Q: How does a nanobody cover a mostly helical site where greasy side chains lie among charged and polar ones? It has to shield the former from water without leaving the latter short of partners. The target is a STAS domain-containing protein from a Gammaproteobacteria bacterium.

Target sequence: MSSASLSSDDAGVCRVSGALGFDTVTQLPASLPGDGDVVADLSAVERVDSAGLALLLEWVRTARARGRSVVFQGVPGQLSAIARVSGVDEILALDQNTPSDTGGRA

Starting nanobody: EVQLVESGGGLVQPGGSLRLSCAASGFTVSRSAMAWFRQAPGKEREFVAESFGGRIIGYGASVVGRFTMSRDDSKNTVYLQMNSLRAEDTAVYYCAAVVSYPDGKLRLYWGQGTLVTVSS

The two are predicted to dock like this:
Amino acid sequence: MSSASLSSDDAGVCRVSGALGFDTVTQLPASLPGDGDVVADLSAVERVDSAGLALLLEWVRTARARGRSVVFQGVPGQLSAIARVSGVDEILALDQNTPSDTGGRA
Amino acid sequence: EVQLVESGGGLVQPGGSLRLSCAASGFTVSRSAMAWFRQAPGKEREFVAESFGGRIIGYGASVVGRFTMSRDDSKNTVYLQMNSLRAEDTAVYYCAAVVSYPDGKLRLYWGQGTLVTVSS
């Protein structure tokens, strides 16, 4: 049985756990809770596929639309690998975690 | 409205080939997470292939080297080329998509499935 969960605190940390995949992504909101900058802690994520990657990108997009930043912590190696193959590792890792070259890439 | 329509299933002999299609409407396949899954009688649904943003991410271990996922952006369609088919590839094949919406929702869509039977 696959599940995913997200909890947040007053300090702006959202903790994500479980599986992030085609079978679970609709269990989580597409916009992270709260109004300010957020840290998405992925250290309890045990499995991820391309649907999970889509959710993370949507979190970034919806946050940016509201003037919020998202920083991912505890990124599983599986997720890093998928992001690299998909060509979106800069959006998830570099734009959020390392603010060099903040203008994106062409 | 979002729809996924699979086609191309049928009866094929072992060693044969089939090409499955998944025609999508209501969203753009090259901007979404797309996947093929299959379910054989009495078995759980099994991952076959996935792509994100038009890039092929990977294949299930049981099909790697034999199946190839691809897309045609002008038709908004993804494909699964299945070569060297075996009896264990017999299953209903499903296309799946995760689609993002402006209201901040992600939605998972499945097609109705297309039956592939590999039998002599």

A: All the structures and outcomes here are computed predictions, untested by experiment. Numbering is sequential along each chain, not an antibody scheme, and each design is compared with the running best it comes from.

Q: Would the nanobody bind better or worse after Tyr101→Glu and Gly104→Tyr in CDR3?

A: Better, by prediction, and both carry forward. Tyr104 rests against target Thr62 and Ala65, where glycine offers little surface. Glu101 has no steady partner, and the tyrosine it replaces only grazes target Glu58. The new packing may explain the gain, but neither mutation is isolated.

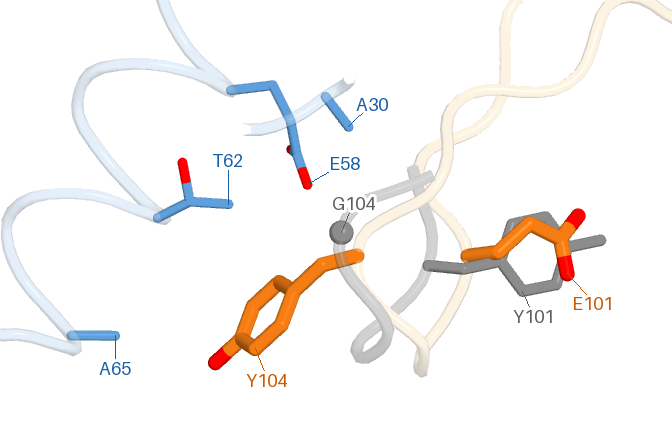
Gly104→Tyr and Tyr101→Glu, old side chains gray and new ones orange, with target Ala30, Glu58, Thr62 and Ala65 in blue. The close-ups each come from a single predicted structure, whose polar contacts are dashed; only those that persist from model to model count as bonds in the text.

Q: Is the Ser51→Asn design a poorer binder than the running best?

A: Yes, it is predicted to be poorer. This CDR2 serine only brushes target Ser50, and asparagine makes no lasting contact. The effect may be indirect: binder Ile57 leaves target Ile82 and Val85, while binder Ile56 picks up target Ile82 and Ser86.

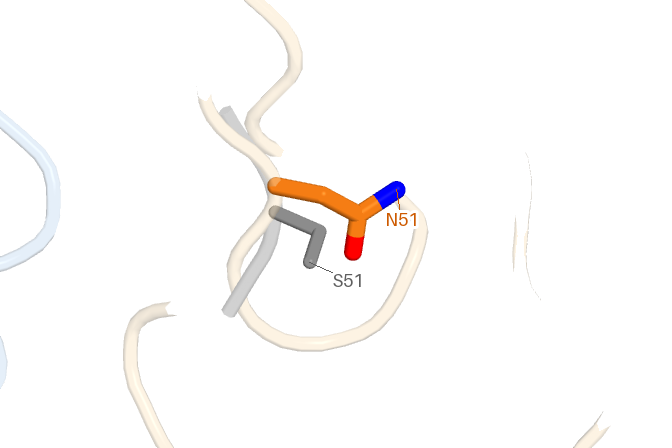
Ser51→Asn, with no target residue near enough to draw.

Q: Is the Val98→Thr design predicted to bind more strongly?

A: No, it appears to bind more weakly. In CDR3, Val98 nestles among target Phe22, Val25 and Ala51, and threonine loses Val25. The two have similar shapes, so the likely cost is putting a hydroxyl into greasy surroundings.

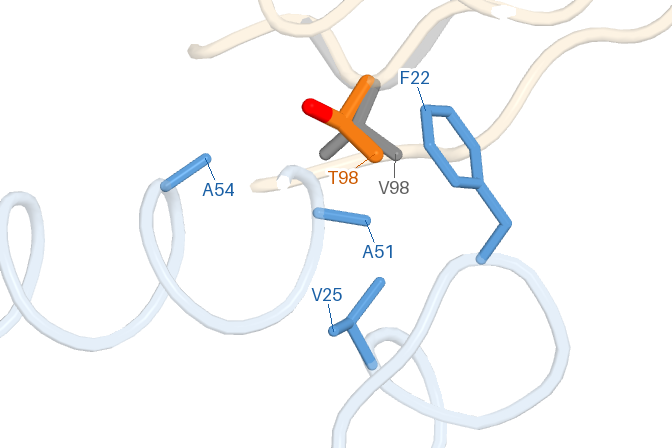
Val98→Thr with target Phe22, Val25, Ala51 and Ala54.

Q: Can Ile56→Tyr in CDR2 be regarded as beneficial?

A: Yes, the prediction favors it, and it is kept. Isoleucine skims target Val85, whereas tyrosine lies against target Ser50, Ile82 and Val85, taking over the last two from binder Ile57. Binder Gly54 also gains a backbone hydrogen bond with target Ser86. The broad ring probably covers this patch better.

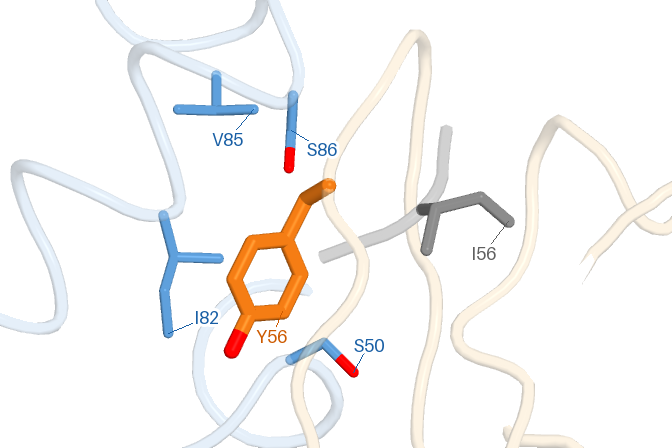
Ile56→Tyr with target Ser50, Ile82, Val85 and Ser86.

Q: Do Arg55→His and Leu106→Ala hurt binding?

A: Yes, they hurt predicted binding. Either residue at CDR2 position 55 only grazes target Val85. In CDR3, alanine gives up leucine's packing against target Leu55 and Glu58, a plausible cause, though the pair is not separated.

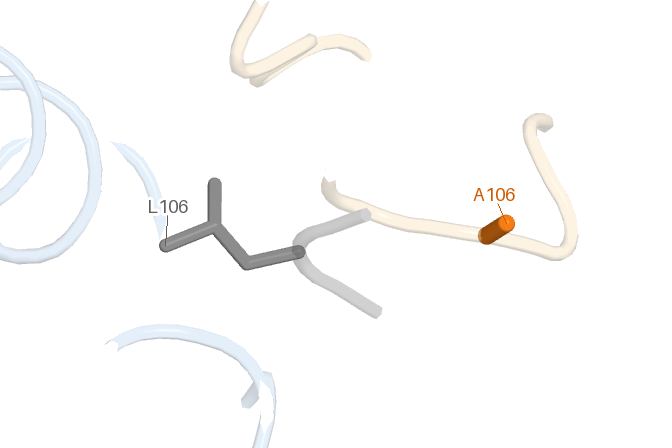
Leu106→Ala, with the old binder laid onto the new pose and no target residue near enough to draw.

Q: Would binding be better or worse after Gly53→Asp?

A: Worse, the prediction suggests. Both residues hardly reach target Ser86, whose backbone hydrogen bond passes from binder Gly54 to Arg55. Aspartate may bring an unpaired charge to this part of CDR2 with no packing in return.

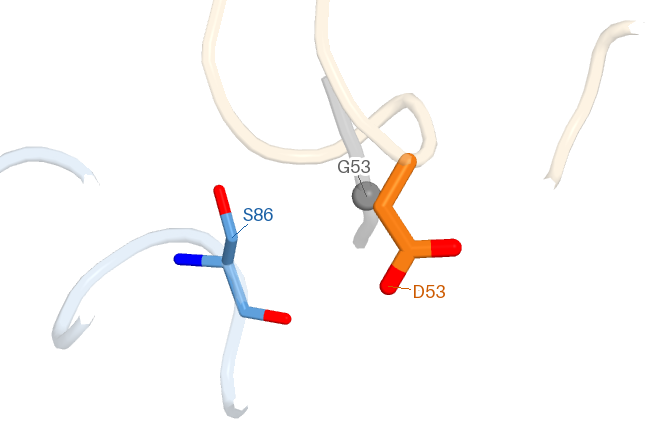
Gly53→Asp with target Ser86.

Q: Is the design with Tyr104→Phe and Leu106→His a poorer binder?

A: Yes, far poorer as modelled. Phe104 abandons tyrosine's seat on target Arg61, Thr62 and Ala65. His106 keeps target Leu55 and Glu58 and adds Ala30, but is more polar than leucine. Either change could be responsible.

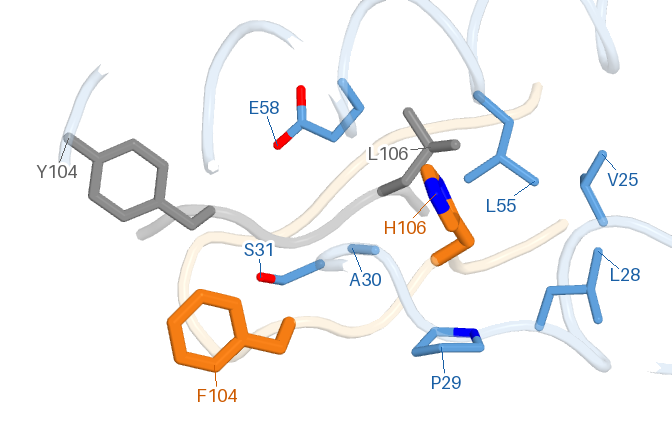
Leu106→His and Tyr104→Phe with target residues including Ala30, Ser31, Leu55 and Glu58.

Q: Are Ser100→Ala and Leu108→Ile predicted to strengthen binding?

A: No, binding appears weaker. In CDR3, Ser100 hydrogen-bonds to target Glu58 and Arg61, and alanine has no hydroxyl for the job. Ile108 keeps target Phe22 and adds Val25 and Thr26, which apparently does not compensate.

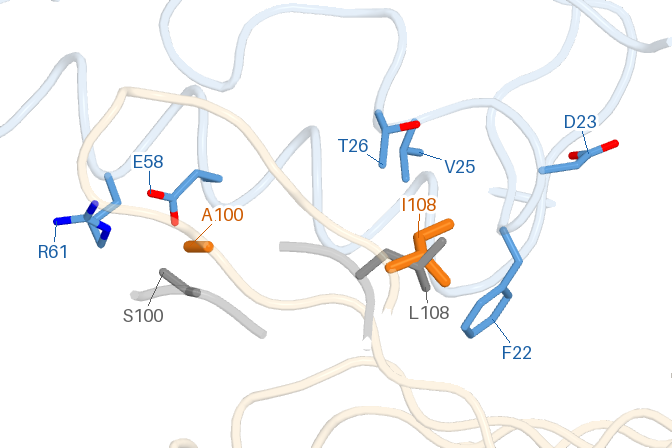
Leu108→Ile and Ser100→Ala with target residues including Phe22, Val25, Thr26, Glu58 and Arg61.

Q: Are Tyr56→Leu, Val98→Thr and Leu108→Ala beneficial together?

A: No, they are computed to be detrimental. Each gives up packing: position 56 on target Ser50, Ile82 and Val85, position 98 on target Val25, and position 108 on target Phe22. Only the threonine has been seen to cost something alone.

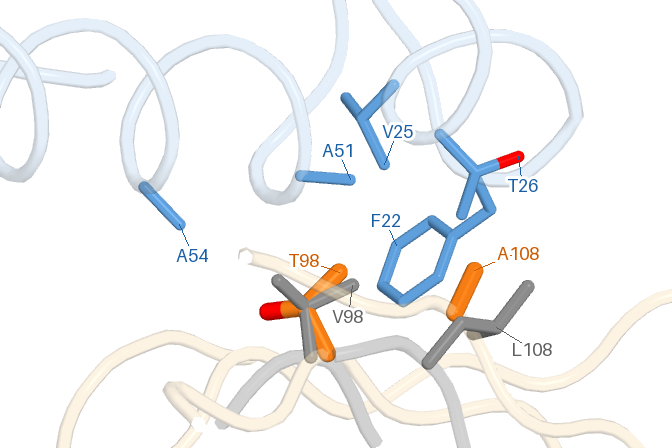
Val98→Thr and Leu108→Ala with target Phe22, Val25, Thr26, Ala51 and Ala54.

Q: Do Ala96→Phe, Ser100→Thr and Tyr104→Phe hurt binding?

A: Yes, predicted binding suffers badly. CDR3 position 96 still meets target Phe22, but Thr100 bonds to target Glu58 without Arg61, and Phe104 merely brushes target Thr62. Phenylalanine again fails to sit as tyrosine does, hinting that the hydroxyl matters, although other mutations accompany it both times.

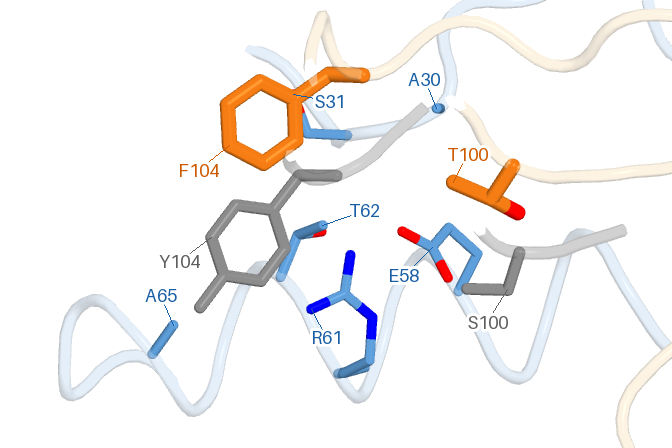
Tyr104→Phe and Ser100→Thr with target residues including Glu58, Arg61, Thr62 and Ala65.

Q: Would the nanobody bind better or worse after Gly53→Trp?

A: Neither: binding is expected to be similar, so the running best stands. Unlike glycine, tryptophan reaches target Leu57 and Val88. That gain may be offset as binder Gly54 loses its bond to target Ser86 and binder Tyr56 leaves target Ser50.

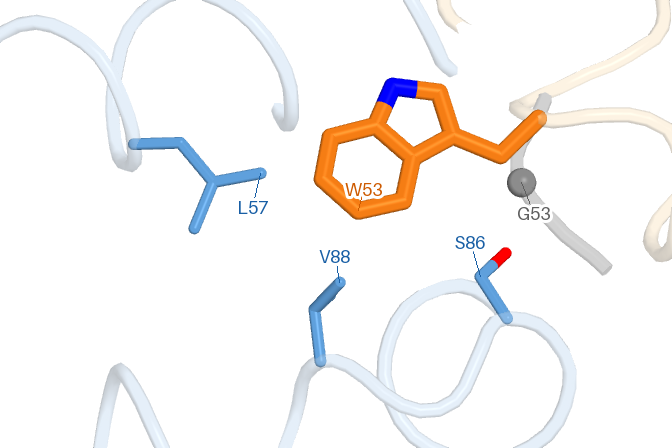
Gly53→Trp with target Leu57, Ser86 and Val88.

Q: Do Ala33→Ile, Glu50→Ser and Leu108→Asn make a poorer binder?

A: Yes, a far poorer one by prediction, with no trustworthy pose to inspect. In the running best, CDR1's Ala33 and CDR3's Leu108 touch target Phe22, while CDR2's Glu50 hydrogen-bonds to target Ser50 despite the like charge of target Asp49. Crowding, lost bonds and added polarity are all possible causes.

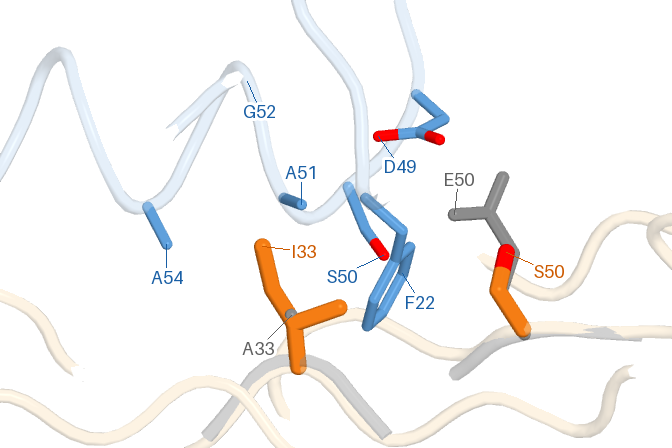
Glu50→Ser and Ala33→Ile laid onto the earlier pose, with target residues including Phe22, Asp49 and Ser50.

Q: Is the design with Ala35→Phe, Ser100→Gly and Leu106→Pro predicted to bind more strongly?

A: No, it appears much weaker, and its placement is uncertain. Phenylalanine may crowd Ala35's spot against target Phe22, glycine lacks the hydroxyl for target Glu58 and Arg61, and proline may distort CDR3 beside target Leu55.

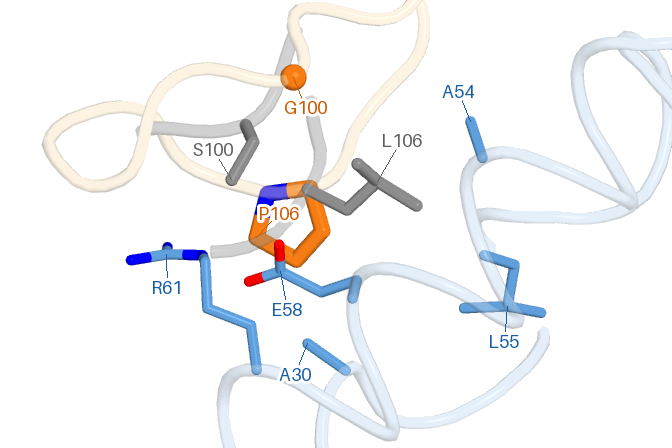
Leu106→Pro and Ser100→Gly laid onto the earlier pose, with target residues including Leu55, Glu58 and Arg61.

Q: Can Tyr56→Val with Tyr104→Trp be considered beneficial?

A: No, the modelled effect is detrimental. Trp104 retains target Arg61, Thr62 and Ala65, but Val56 only skims target Val85, and binder Gly54 loses its bond to target Ser86. That points toward position 56 without clearing the tryptophan.

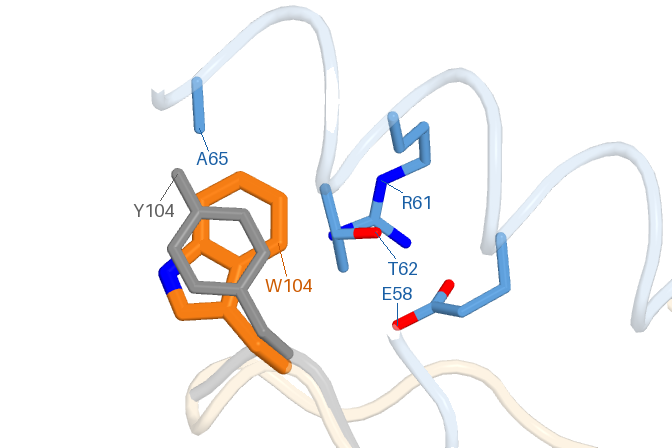
Tyr104→Trp with target Glu58, Arg61, Thr62 and Ala65.

Q: Do Tyr56→Ile and Lys105→Pro hurt binding?

A: Yes, severely, according to the prediction. Isoleucine undoes the ring's packing on target Ser50, Ile82 and Val85. Position 105 scarcely meets the target either way, but proline may bend CDR3, since binder Ser100 loses its bond to target Arg61.

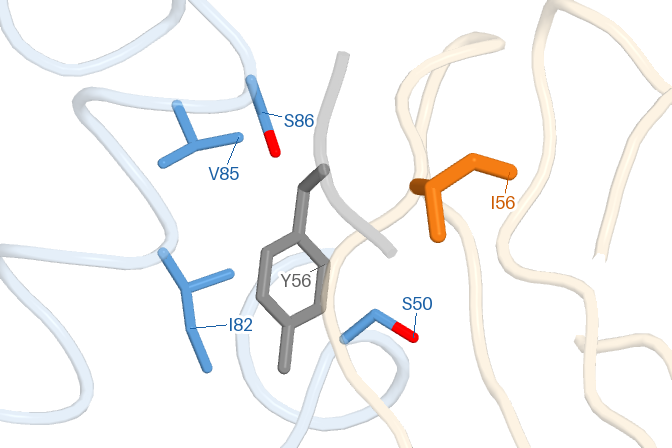
Tyr56→Ile with target Ser50, Ile82, Val85 and Ser86.

Q: Would binding be better or worse after Ser51→Asn, Gly53→Trp and Leu108→Gly?

A: Better, as computed, and this becomes the running best. Trp53 again reaches target Leu57 and Val88. Gly108 releases target Phe22, and the binder's framework Trp110 now meets that ring, perhaps using the freed space. Asn51 has no steady partner. Alone, Asn51 is unfavorable and Trp53 neutral, while Gly108 is never isolated, so the credit belongs to the combination.

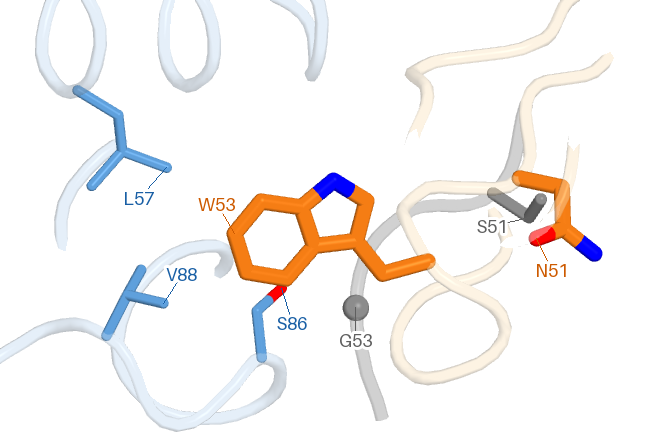
Gly53→Trp and Ser51→Asn with target Leu57, Ser86 and Val88.

Q: Is the Phe52→Leu design a poorer binder than this running best?

A: Yes, it is predicted to be far poorer. This CDR2 ring spans target Ser50, Leu53, Ala54, Leu57 and Ser86, while leucine keeps only Ser50 and Leu53. Greasiness alone seems insufficient without the ring's breadth.

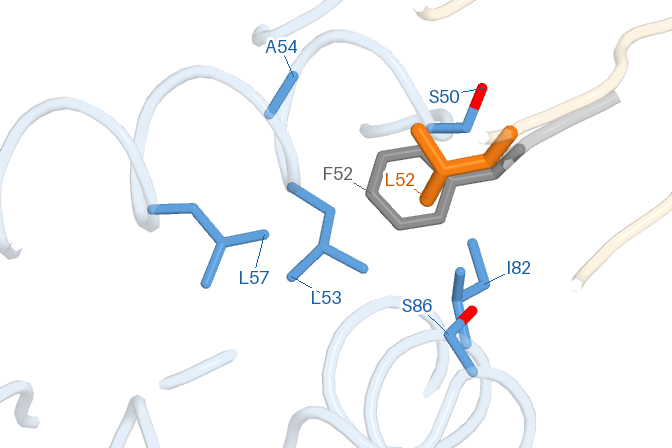
Phe52→Leu with target Ser50, Leu53, Ala54, Leu57, Ile82 and Ser86.

Q: Are Phe52→Leu, Tyr104→Leu and Gly108→Leu predicted to strengthen binding?

A: No, it appears far weaker, and no reliable pose emerges. Leu52 is already costly alone. Removing the ring from target Arg61, Thr62 and Ala65, or restoring bulk near target Thr26, may add to that.

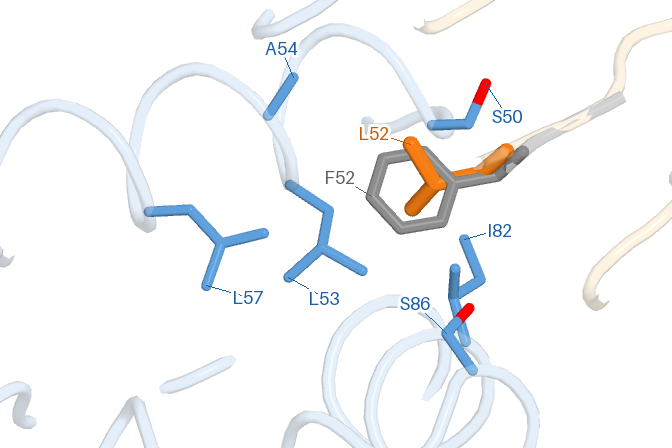
Phe52→Leu in the triple mutant, with target residues including Ser50, Leu53, Ala54 and Leu57.

Q: Can Ser100→Gly be regarded as beneficial?

A: No, it is predicted to be detrimental. Serine's hydrogen bonds to target Glu58 and Arg61 vanish, as does the bond from binder Glu101's backbone to that arginine. The serine probably both grips the helix and steadies its own loop.

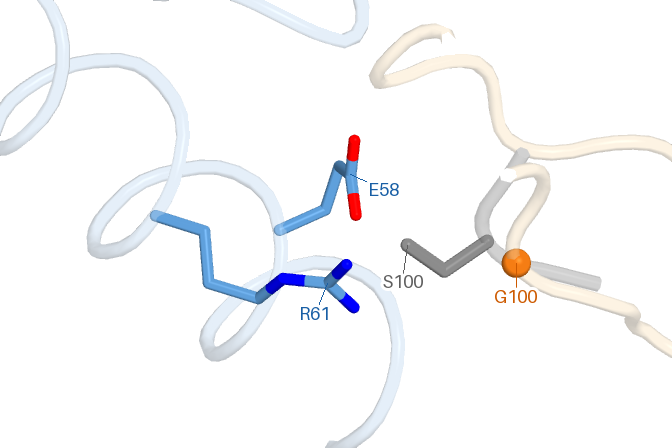
Ser100→Gly with target Glu58 and Arg61.

Q: Which design is best overall?

A: The one carrying Ser51→Asn, Gly53→Trp, Ile56→Tyr, Tyr101→Glu, Gly104→Tyr and Leu108→Gly. It is predicted to be far better than the start, with a confidently modelled interface.

Its sequence: EVQLVESGGGLVQPGGSLRLSCAASGFTVSRSAMAWFRQAPGKEREFVAENFWGRYIGYGASVVGRFTMSRDDSKNTVYLQMNSLRAEDTAVYYCAAVVSEPDYKLRGYWGQGTLVTVSS

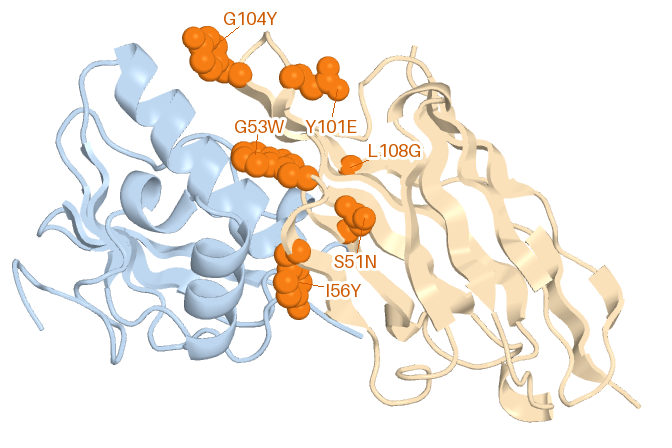
The final complex, target pale blue and binder pale orange, with side chains that differ from the start as orange spheres.

Q: What does this target want from a binder?

A: The predictions favor broad rings in CDR2: Phe52 across target Leu53, Ala54 and Leu57, and Tyr56 on target Ile82 and Val85. They also favor a nonpolar enclosure for target Phe22, supplied by binder Ala33, Ala35, Phe37, Val98 and Trp110. Binder Asn51, Trp53 and Gly108 are supported only as a set.

On the polar side, they favor binder Ser100's hydroxyl at target Glu58 and Arg61, flanked by the binder's aromatic Tyr104 and aliphatic Leu106. Binder Glu50 keeps its bonds to target Ser50, though it is never changed alone. They disfavor smaller aliphatic residues at binder positions 52 and 56, aspartate at 53, threonine at 98 and losing the hydroxyl at 100. CDR3 prolines also fare badly, though they appear only alongside other mutations.